# Shaping a minibinder for a Capnocytophaga WG repeat-containing protein

The target, a WG repeat-containing protein from Capnocytophaga: MSIRAFSIQKKEHLWEFSLASFGKWKNSWDEENYFKVYKLMGIYNNIFWAFIEIGGFIGLDIETGELKYHIPEYHQTVGKTICKGKDFFRSDYFLNSEKGKILGMAMDVFIEIDLTQEPPFVTQYGLQEEFEKYNIKKANDTAGSYVVQDNLLYFYLAEKLKFGILDISTKEIIYISEPIAVVERDNSFTRLRDLKVSENKVYILDSNHTLHIFEREE

The starting binder, 89 residues long: GVDEALEFVRELADDEELQEEAAYVAFDVLGDLAHDILEAMRKGDKEKLAKLKADLEKVKKLWKALYEKGILSEEDVFGNFEAVWHMAK

Predicted structure:
């Protein structure tokens, strides 16, 4: 698998970076696999950032495709966590190109990468105590389970049928909803599936294809 | 328990109309198990951790079966499951 750059204006291939250069890894079934891209995040300071399944974060020179950074582990842990540095949970990691930060939330941890440092600096924050206040075991780790807007992270709890808002600076939950969907049939499979935020509105899709719309107050 | 939850996933997976639901329940099972493993590790409860790792082996077998049926993607297997597996080692 490769990351490829193409100029839309010139309609031509610019460069290619092959993940095969990282070699292979063995999965839990003892099968050899190549590394794969999970998320293409964006650009900061002429570096294109991506998250690689089981491979961590990489930064490529946007003009040449040269590998400039590979981040397989975190540097610091705040709070209690046992997640190993190489084993970043899969998440819909978000790049804030203005502040030079990557962030994401999965399970009971929050990851931040400060791209303004050389080399970039990774901190893992434990959310266990904050989650316990609201009887939350874990955040959903599927794509679309949270959205970052400004200094707020909007997330949902698929099986509890709730959404919440976390303050990114403090790592504190500042809002948790009541359950927002009702099981109207003998179907116990109702789950929240997707969350979007635009302006002051939160849009949440459930497994019954109902769209729920909420409006923030200032 | 885990055994009952995995049996339920198998029943859903056998119904072509419920395969998407089977995937969602499988993710719920894996996530809850991952949380319990983290808690056991934090508390140093080696006996509970050993039992939970055995449960993870059962989940591993089911996830491979779901992948072979096309219910779970390669991304689901190598991203989500493998992350939990590595955490537990």
């Amino acid at each position: 698998m490769s990351i490829r750059a193409f100029s839309i204006q010139k309609k031509e291939h610019l460069w290619e970076f092959s993940l095969a250069s990282f070699g292979k890894w063995k999965n839990s079934w003892d099968e050899e696999n190549y590394f794969k891209v999970y998320k293409l995040m964006g650009i900061y300071n002429n570096i294109f950032w991506a998250f690689i399944e089981i491979g961590g974060f990489i930064g490529l020179d946007i003009e040449t495709g040269e590998l400039k950074y590979h981040i397989p582990e975190y540097h610091q842990t705040v709070g209690k966590t046992i997640c190993k540095g190489k084993d970043f949970f899969r998440s819909d990691y978000f790049l804030n190109s203005e502040k030079g930060k990557i962030l994401g939330m999965a399970m009971d941890v929050f990851i931040e990468i400060d791209l303004t440092q050389e080399p970039p600096f990774v901190t893992q924050y434990g959310l266990q105590e904050e989650f316990e206040k609201y009887n939350i075991k874990k955040a959903n780790d599927t794509a679309g389970s949270y959205v970052v807007q400004d200094n707020l992270l909007y997330f949902y709890l698929a099986e509890k049928l709730k959404f919440g808002i976390l303050d990114i600076s403090t790592k504190e939950i500042i809002y948790i909803s009541e359950p927002i969907a009702v099981v109207e049939r003998d179907n116990s499979f109702t789950r929240l599936r997707d969350l979007k935020v635009s302006e002051n509105k939160v849009y949440i899709l459930d497994s019954n294809h109902t769209l729920h719309i909420f409006e923030r107050e200032e | 328990g885990v055994d009952e939850a995995l049996e339920f996933v198998r029943e859903l997976a056998d119904d072509e109309e419920l395969q998407e639901e089977a995937a969602y329940v499988a993710f719920d099972v894996l996530g809850d198990l991952a949380h319990d493993i983290l808690e056991a590790m934090r508390k140093g409860d080696k006996e509970k951790l050993a039992k939970l790792k055995a449960d993870l082996e059962k989940v591993k077998k089911l996830w491979k079966a779901l992948y072979e049926k096309g219910i779970l993607s390669e991304e689901d297997v190598f991203g989500n499951f493998e992350a939990v597996w590595h955490m537990a080692k």

The target's site mixes hydrophobic side chains (Trp29, Ile82, Phe89, Met107, Phe189) with basic ones (Arg90, Lys137, Lys138, Arg193). The binder meets it mainly through its second and fourth helices.

All structures and binding outcomes here come from computation, not measurement. Each step changes the reference, the best design so far, and is compared with it.

## Step 1

Are p.Arg42Leu and p.Gly79Asn expected to increase the binder's affinity for the target?

Prediction: No; a large decrease is expected. In the reference, binder Arg42 on helix 2 forms a salt bridge with target Asp108 and touches target Ile82 and Gln128. On helix 4, the Gly79 backbone hydrogen-bonds to target Glu53. The variant cannot be placed reliably, so lost charge and crowding are only possible causes.

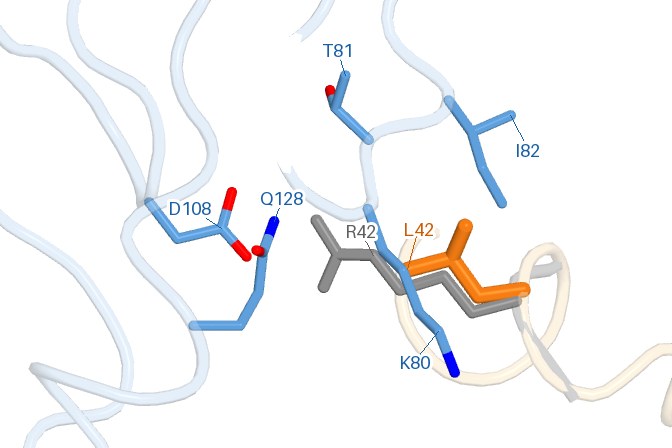
Overlay of p.Arg42Leu near target Ile82, Asp108 and Gln128, with the old side chain gray, the new one orange and target residues blue. Dashes in these pictures mark polar contacts in a single prediction; only those that persist from model to model count as bonds in the text.

## Step 2

Do p.Ala83Phe and p.Trp85Ser improve complementarity at the interface?

Prediction: No, modelled binding worsens. On binder helix 4, Ala83 only grazes target Ile54 and Phe89, whereas phenylalanine rests against Phe89. Serine replaces tryptophan's packing against target Ser28 with a hydrogen bond. Elsewhere, binder Leu38 reaches target Ile82, but Arg42 loses its bridge to target Asp108. Losing that bridge and the large tryptophan ring may outweigh the gains.

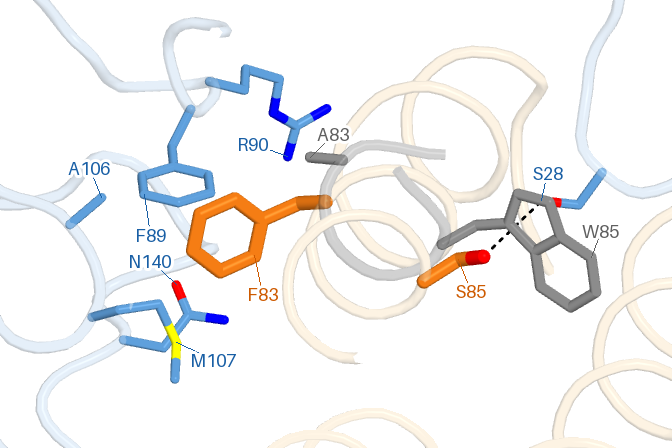
Changes p.Ala83Phe and p.Trp85Ser with target Ser28, Phe89 and Arg90.

## Step 3

Is the version with p.Ala34Leu and p.Glu82Lys a better binder than the reference?

Prediction: No, it is predicted to be far poorer. Binder Ala34 on helix 2 sits against target Met107, while Glu82 on helix 4 hydrogen-bonds to target Ser28 and lies against Trp25 and Asn27. No dependable complex emerges. Leucine may be too bulky, or lysine may fail because its side chain cannot accept hydrogen bonds.

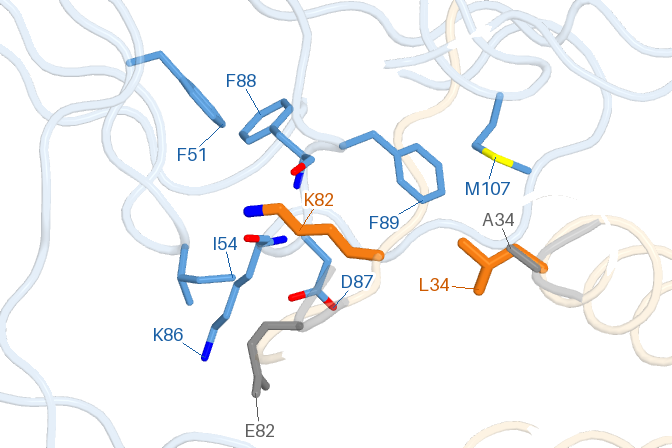
Changes p.Ala34Leu and p.Glu82Lys laid onto the reference pose, with target Ile54, Phe89 and Met107.

## Step 4

Does the variant with p.Glu20Trp and p.Lys60Thr retain, exceed or fall short of the reference's binding?

Prediction: It is expected to fall far short. Binder Glu20 on helix 2 pairs with target Arg193. Lys60 on helix 3 lies along target Ser28 and Trp29 and hydrogen-bonds to the Ser28 backbone. The variant's position is uncertain, but tryptophan cannot form a salt bridge, and threonine probably lacks lysine's reach.

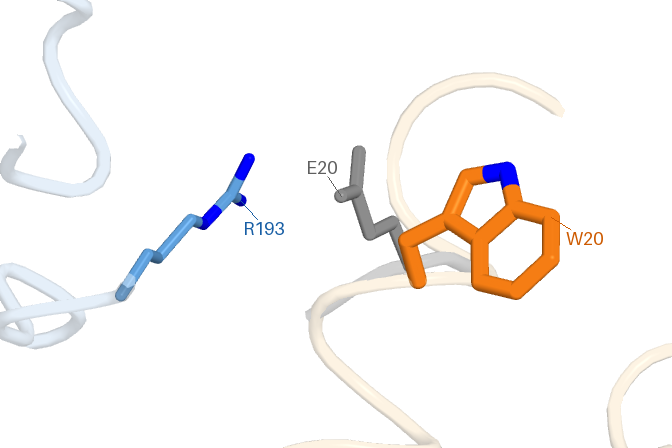
Overlay of p.Glu20Trp beside target Arg193.

## Step 5

Are p.Asn80Tyr and p.Glu82Gln expected to raise affinity?

Prediction: Yes, an increase is expected, and both helix 4 changes enter the reference. Binder Asn80 hydrogen-bonds to target Arg90; tyrosine instead lies against target Arg90, Asp141 and Thr142 and hydrogen-bonds to Asp141. A broad ring with a polar tip plausibly suits this polar patch.

Binder Gln82 keeps the hydrogen bonds to target Ser28 without a charge and now touches target Trp29. Nearby, binder Phe78 shifts from target Trp25 to Trp29, and binder Glu75 takes over from Glu74 in pairing with target Lys36. Neither change can be credited alone.

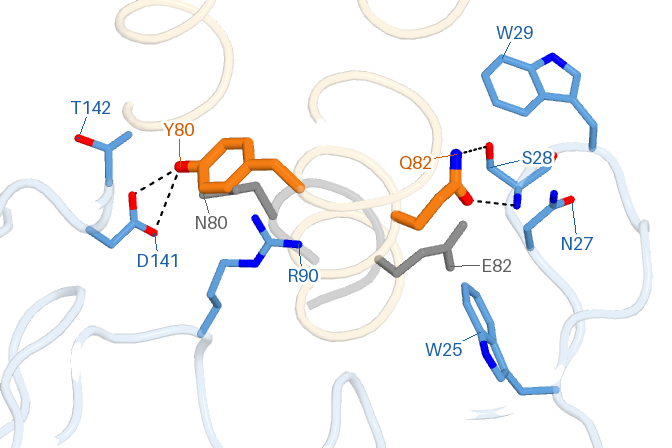
Changes p.Asn80Tyr and p.Glu82Gln with target Ser28, Trp29, Arg90, Asp141 and Thr142.

## Step 6

Do p.Lys60Tyr and p.Met87Leu improve the fit to the target?

Prediction: No, computed binding worsens sharply. In the reference, binder Lys60 holds the target's Ser28–Trp29 loop, and Met87 on helix 4 leans on target Phe89. The new contacts cannot be trusted. Both original side chains are unbranched and flexible, so a rigid ring or branched leucine may fit less easily.

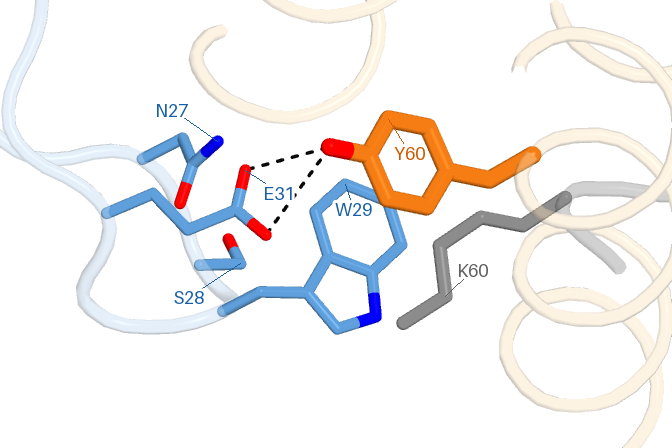
Change p.Lys60Tyr with target Asn27, Ser28, Trp29 and Glu31.

## Step 7

Do p.Lys60Asn and p.Trp63Phe make a better binder than the reference?

Prediction: No, a much poorer one is predicted, with no settled placement. Both positions are on binder helix 3, where Trp63 has no lasting target contact. Asparagine can donate a hydrogen bond, but may be too short to reach the target Ser28 backbone and cover Trp29 as lysine does.

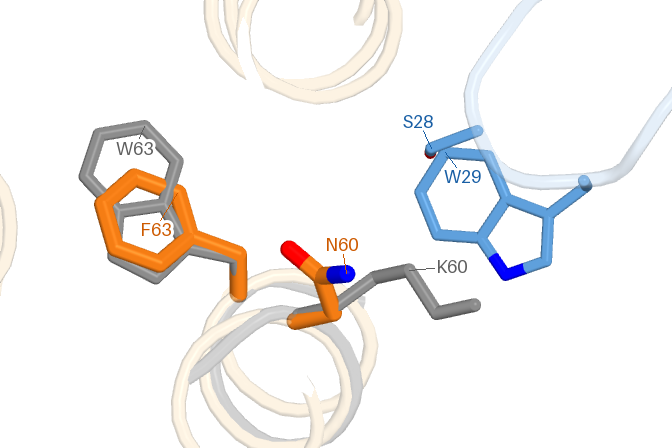
Overlay of p.Lys60Asn and p.Trp63Phe with target Ser28 and Trp29.

## Step 8

With p.His35Phe and p.Met87Arg, does binding match, exceed or fall short of the reference?

Prediction: Modelled binding falls far short. Binder His35 on helix 2 touches target Met107, Lys137 and Lys138 and hydrogen-bonds to the Lys137 backbone, which a phenylalanine ring cannot do. Arginine puts a charge where binder Met87 meets target Phe89. Either could matter, but no reliable structure separates them.

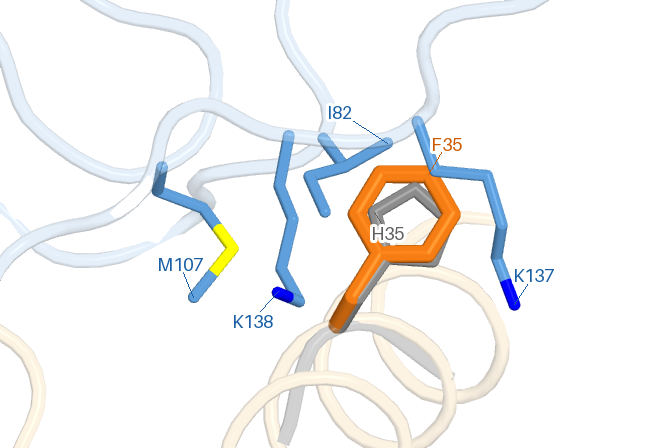
Overlay of p.His35Phe with target Met107, Lys137 and Lys138.

## Step 9

Should p.Val59Ala and p.Gln82Asp increase affinity?

Prediction: No; a decrease is expected. Binder position 59 on helix 3 makes no steady target contact either way. Asp82 keeps the hydrogen bonds to target Ser28 but loses glutamine's contact with Trp29, while binder Phe81 gains contact with target Ser28. The shorter, charged side chain may fit less well, or alanine may loosen the binder's own packing.

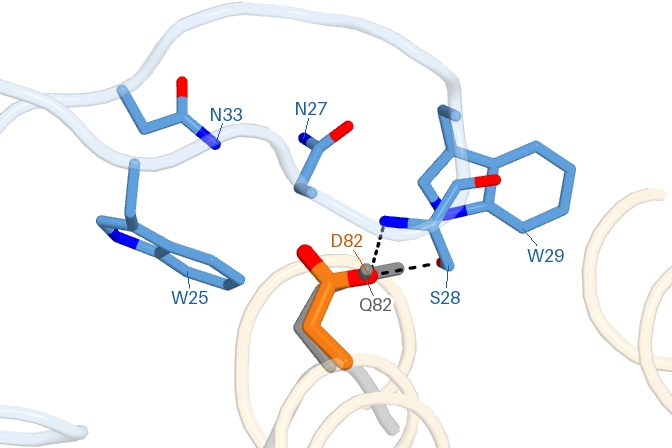
Change p.Gln82Asp with target Trp25, Asn27, Ser28 and Trp29.

## Step 10

Do p.Leu18Asn and p.Glu20Lys improve complementarity?

Prediction: No, computed binding is about the same, and the reference stays. Binder position 18, in a loop, has no regular target contact before or after. Lysine gives up Glu20's bridge to target Arg193, and binder Asp32 loses its bridge to target Lys138. These pairs appear to contribute little, as is common for salt bridges exposed to water.

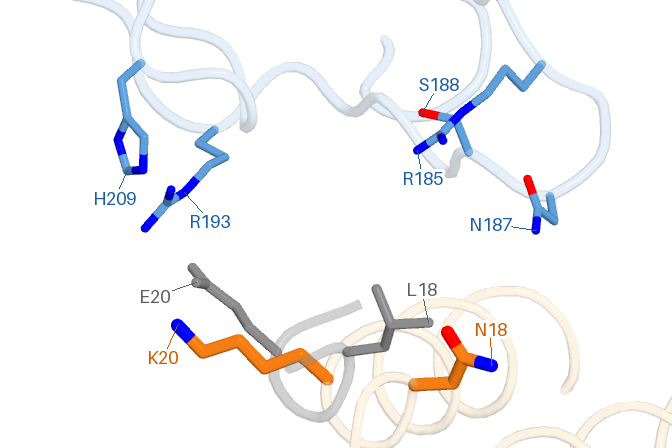
Changes p.Leu18Asn and p.Glu20Lys with target Arg185, Asn187 and Arg193.

## Step 11

Is the version with p.Gly31Asn and p.Asp36Val the better binder?

Prediction: No, it is predicted to be far poorer. On binder helix 2, Gly31 just brushes target Met107 and Lys138, and Asp36 pairs with target Lys137. The variant finds no convincing position. Asparagine may crowd a close approach, while valine removes a charge that complements this basic patch.

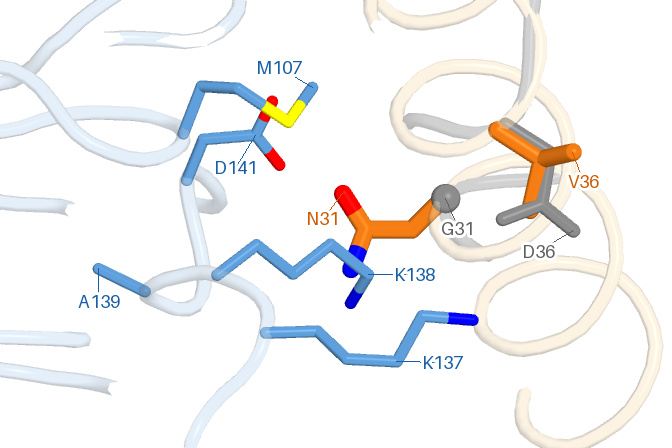
Overlay of p.Gly31Asn and p.Asp36Val with target Met107, Lys137 and Lys138.

## Step 12

Does the variant with p.Asp15Asn and p.Arg42Pro retain, exceed or fall short of the reference's binding?

Prediction: It is expected to fall far short. Binder loop position 15 has no stable target contact in either form. Proline loses Arg42's contact with target Ile82 and may distort helix 2. Binder Tyr24 also loses its packing against target Arg193, and Glu75 its bridge to target Lys36, although binder Phe81 reaches target Trp29.

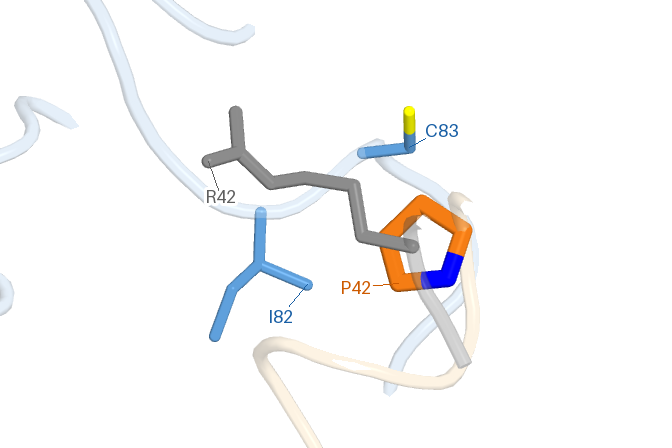
Change p.Arg42Pro near target Ile82 and Cys83, with the old binder laid onto the new pose.

## Step 13

Are p.Arg42Lys and p.Met87Gln expected to increase affinity?

Prediction: No; a large decrease is expected, and the complex is poorly defined. Lysine keeps binder Arg42's charge near target Ile82 but lacks its flat guanidinium group. Glutamine roughly keeps binder Met87's length beside target Phe89 but is polar. Similar charge or size may therefore be insufficient at one or both positions.

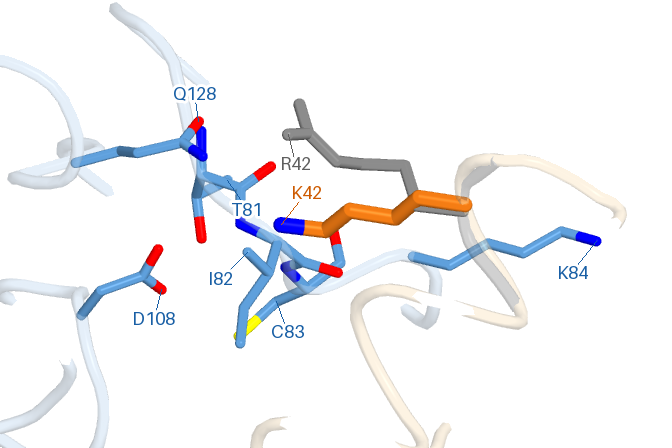
Overlay of p.Arg42Lys with target Ile82, Asp108 and Gln128.

## Step 14

Do p.Gln82Ser and p.Met87Arg improve the interface?

Prediction: No, modelled binding worsens greatly, without a credible bound arrangement. Serine may be too short to replace binder Gln82 against target Trp25, Asn27 and Trp29. Arginine again displaces the methionine facing target Phe89, as in step 8, which casts suspicion on that change without isolating it.

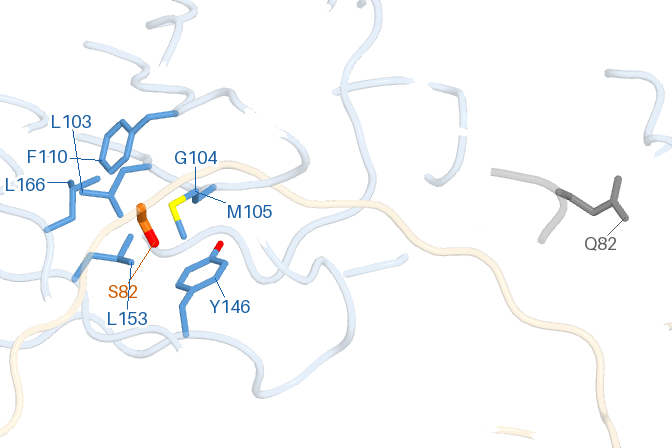
Change p.Gln82Ser laid onto the reference pose, with target Leu103, Met105, Phe110 and Tyr146.

## Step 15

Do p.Tyr24Phe and p.Arg42Pro give a better binder than the reference?

Prediction: No, a far poorer one is expected. Binder Tyr24 on helix 2 rests against target Arg191, Arg193 and Ser207 and hydrogen-bonds to Arg193. Phenylalanine lacks its hydroxyl, but the variant's contacts are unresolved. The proline shared with step 12 could account for the decline by itself.

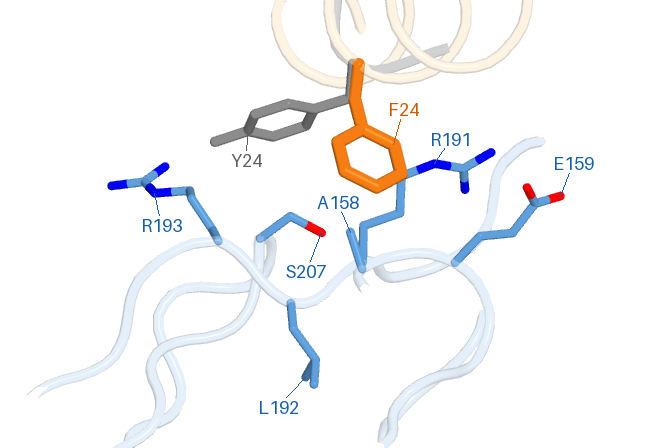
Overlay of p.Tyr24Phe with target Arg191, Arg193 and Ser207.

## Step 16

With p.Asp32Pro and p.Arg42Phe, does binding match, exceed or fall short of the reference?

Prediction: Computed binding falls far short, and the placement is doubtful. In the reference, binder Asp32 pairs with target Lys138, and Arg42 touches target Ile82. Since step 10 tolerates losing that salt bridge, likelier causes are proline bending helix 2 or the loss of arginine.

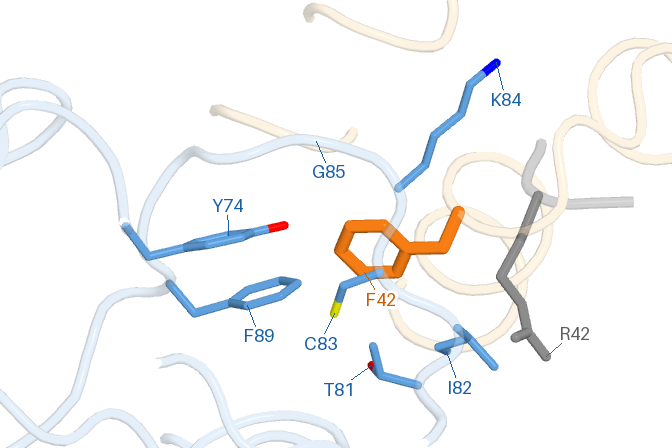
Overlay of p.Arg42Phe with target Ile82, Cys83 and Lys84.

## Step 17

Are p.Lys61Asp and p.Trp63Phe expected to increase affinity?

Prediction: Yes, an increase is expected, and both changes enter the reference. Neither position on binder helix 3 steadily touches the target, before or after. Elsewhere, binder Ala83 gains contact with target Arg90, and Glu20 loses its bridge to target Arg193. These contacts do not explain the gain. Because p.Trp63Phe is tolerated here, p.Lys60Asn becomes the likelier cause of the decline in step 7.

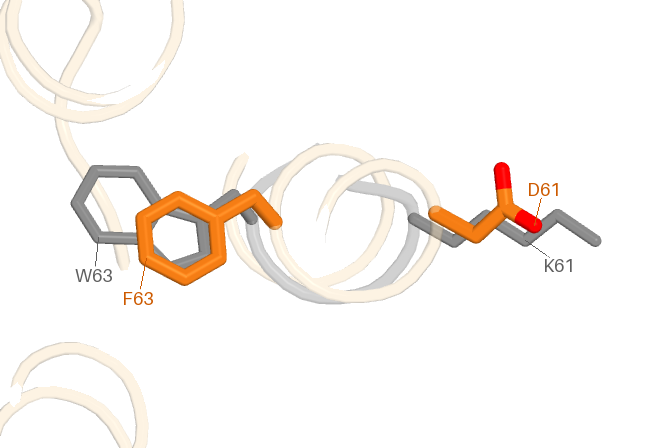
Changes p.Lys61Asp and p.Trp63Phe, with no target residue near enough to be drawn.

## Which design comes out best?

The step 17 design, carrying p.Lys61Asp, p.Trp63Phe, p.Asn80Tyr and p.Glu82Gln, is predicted to bind far better than the start.

Its sequence: GVDEALEFVRELADDEELQEEAAYVAFDVLGDLAHDILEAMRKGDKEKLAKLKADLEKVKDLFKALYEKGILSEEDVFGYFQAVWHMAK

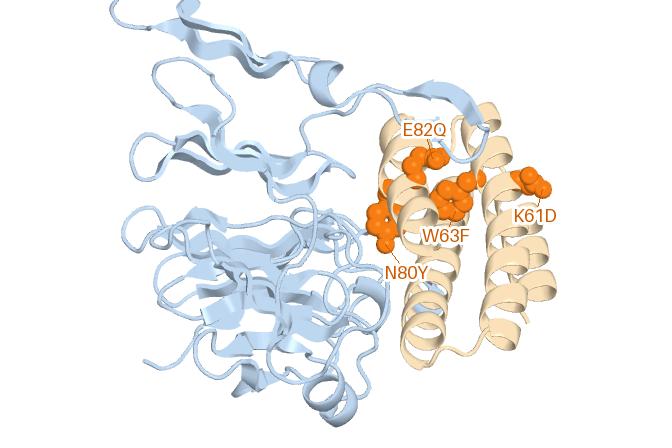
The whole final complex, with the target pale blue, the binder pale orange and side chains that differ from the start as orange spheres.

## What does this target want from a binder?

Because changes come in pairs, preferences at single positions are inferences. At the target's Ser28–Trp29 loop, the predictions favor long side chains that both pack and hydrogen-bond, namely binder Lys60 and Gln82. Around target Phe89 and Arg90, they favor an aromatic Tyr80, a small Ala83 and a flexible, nonpolar Met87 on the binder.

On binder helix 2, they favor keeping Arg42 near target Ile82 and Asp108, and hydrogen-bonding His35 and acidic Asp36 beside target Lys137. Binder Tyr24 lies against target Arg191 and Arg193. Hydrophobic binder residues Phe8, Leu12 and Val25 cover target Phe189, though no step tests them.

The binder's Glu20 salt bridge appears dispensable. The predictions disfavor designs that put proline in helix 2, add bulk at binder Gly31 or Ala34, or replace binder Arg42, Lys60 or Met87.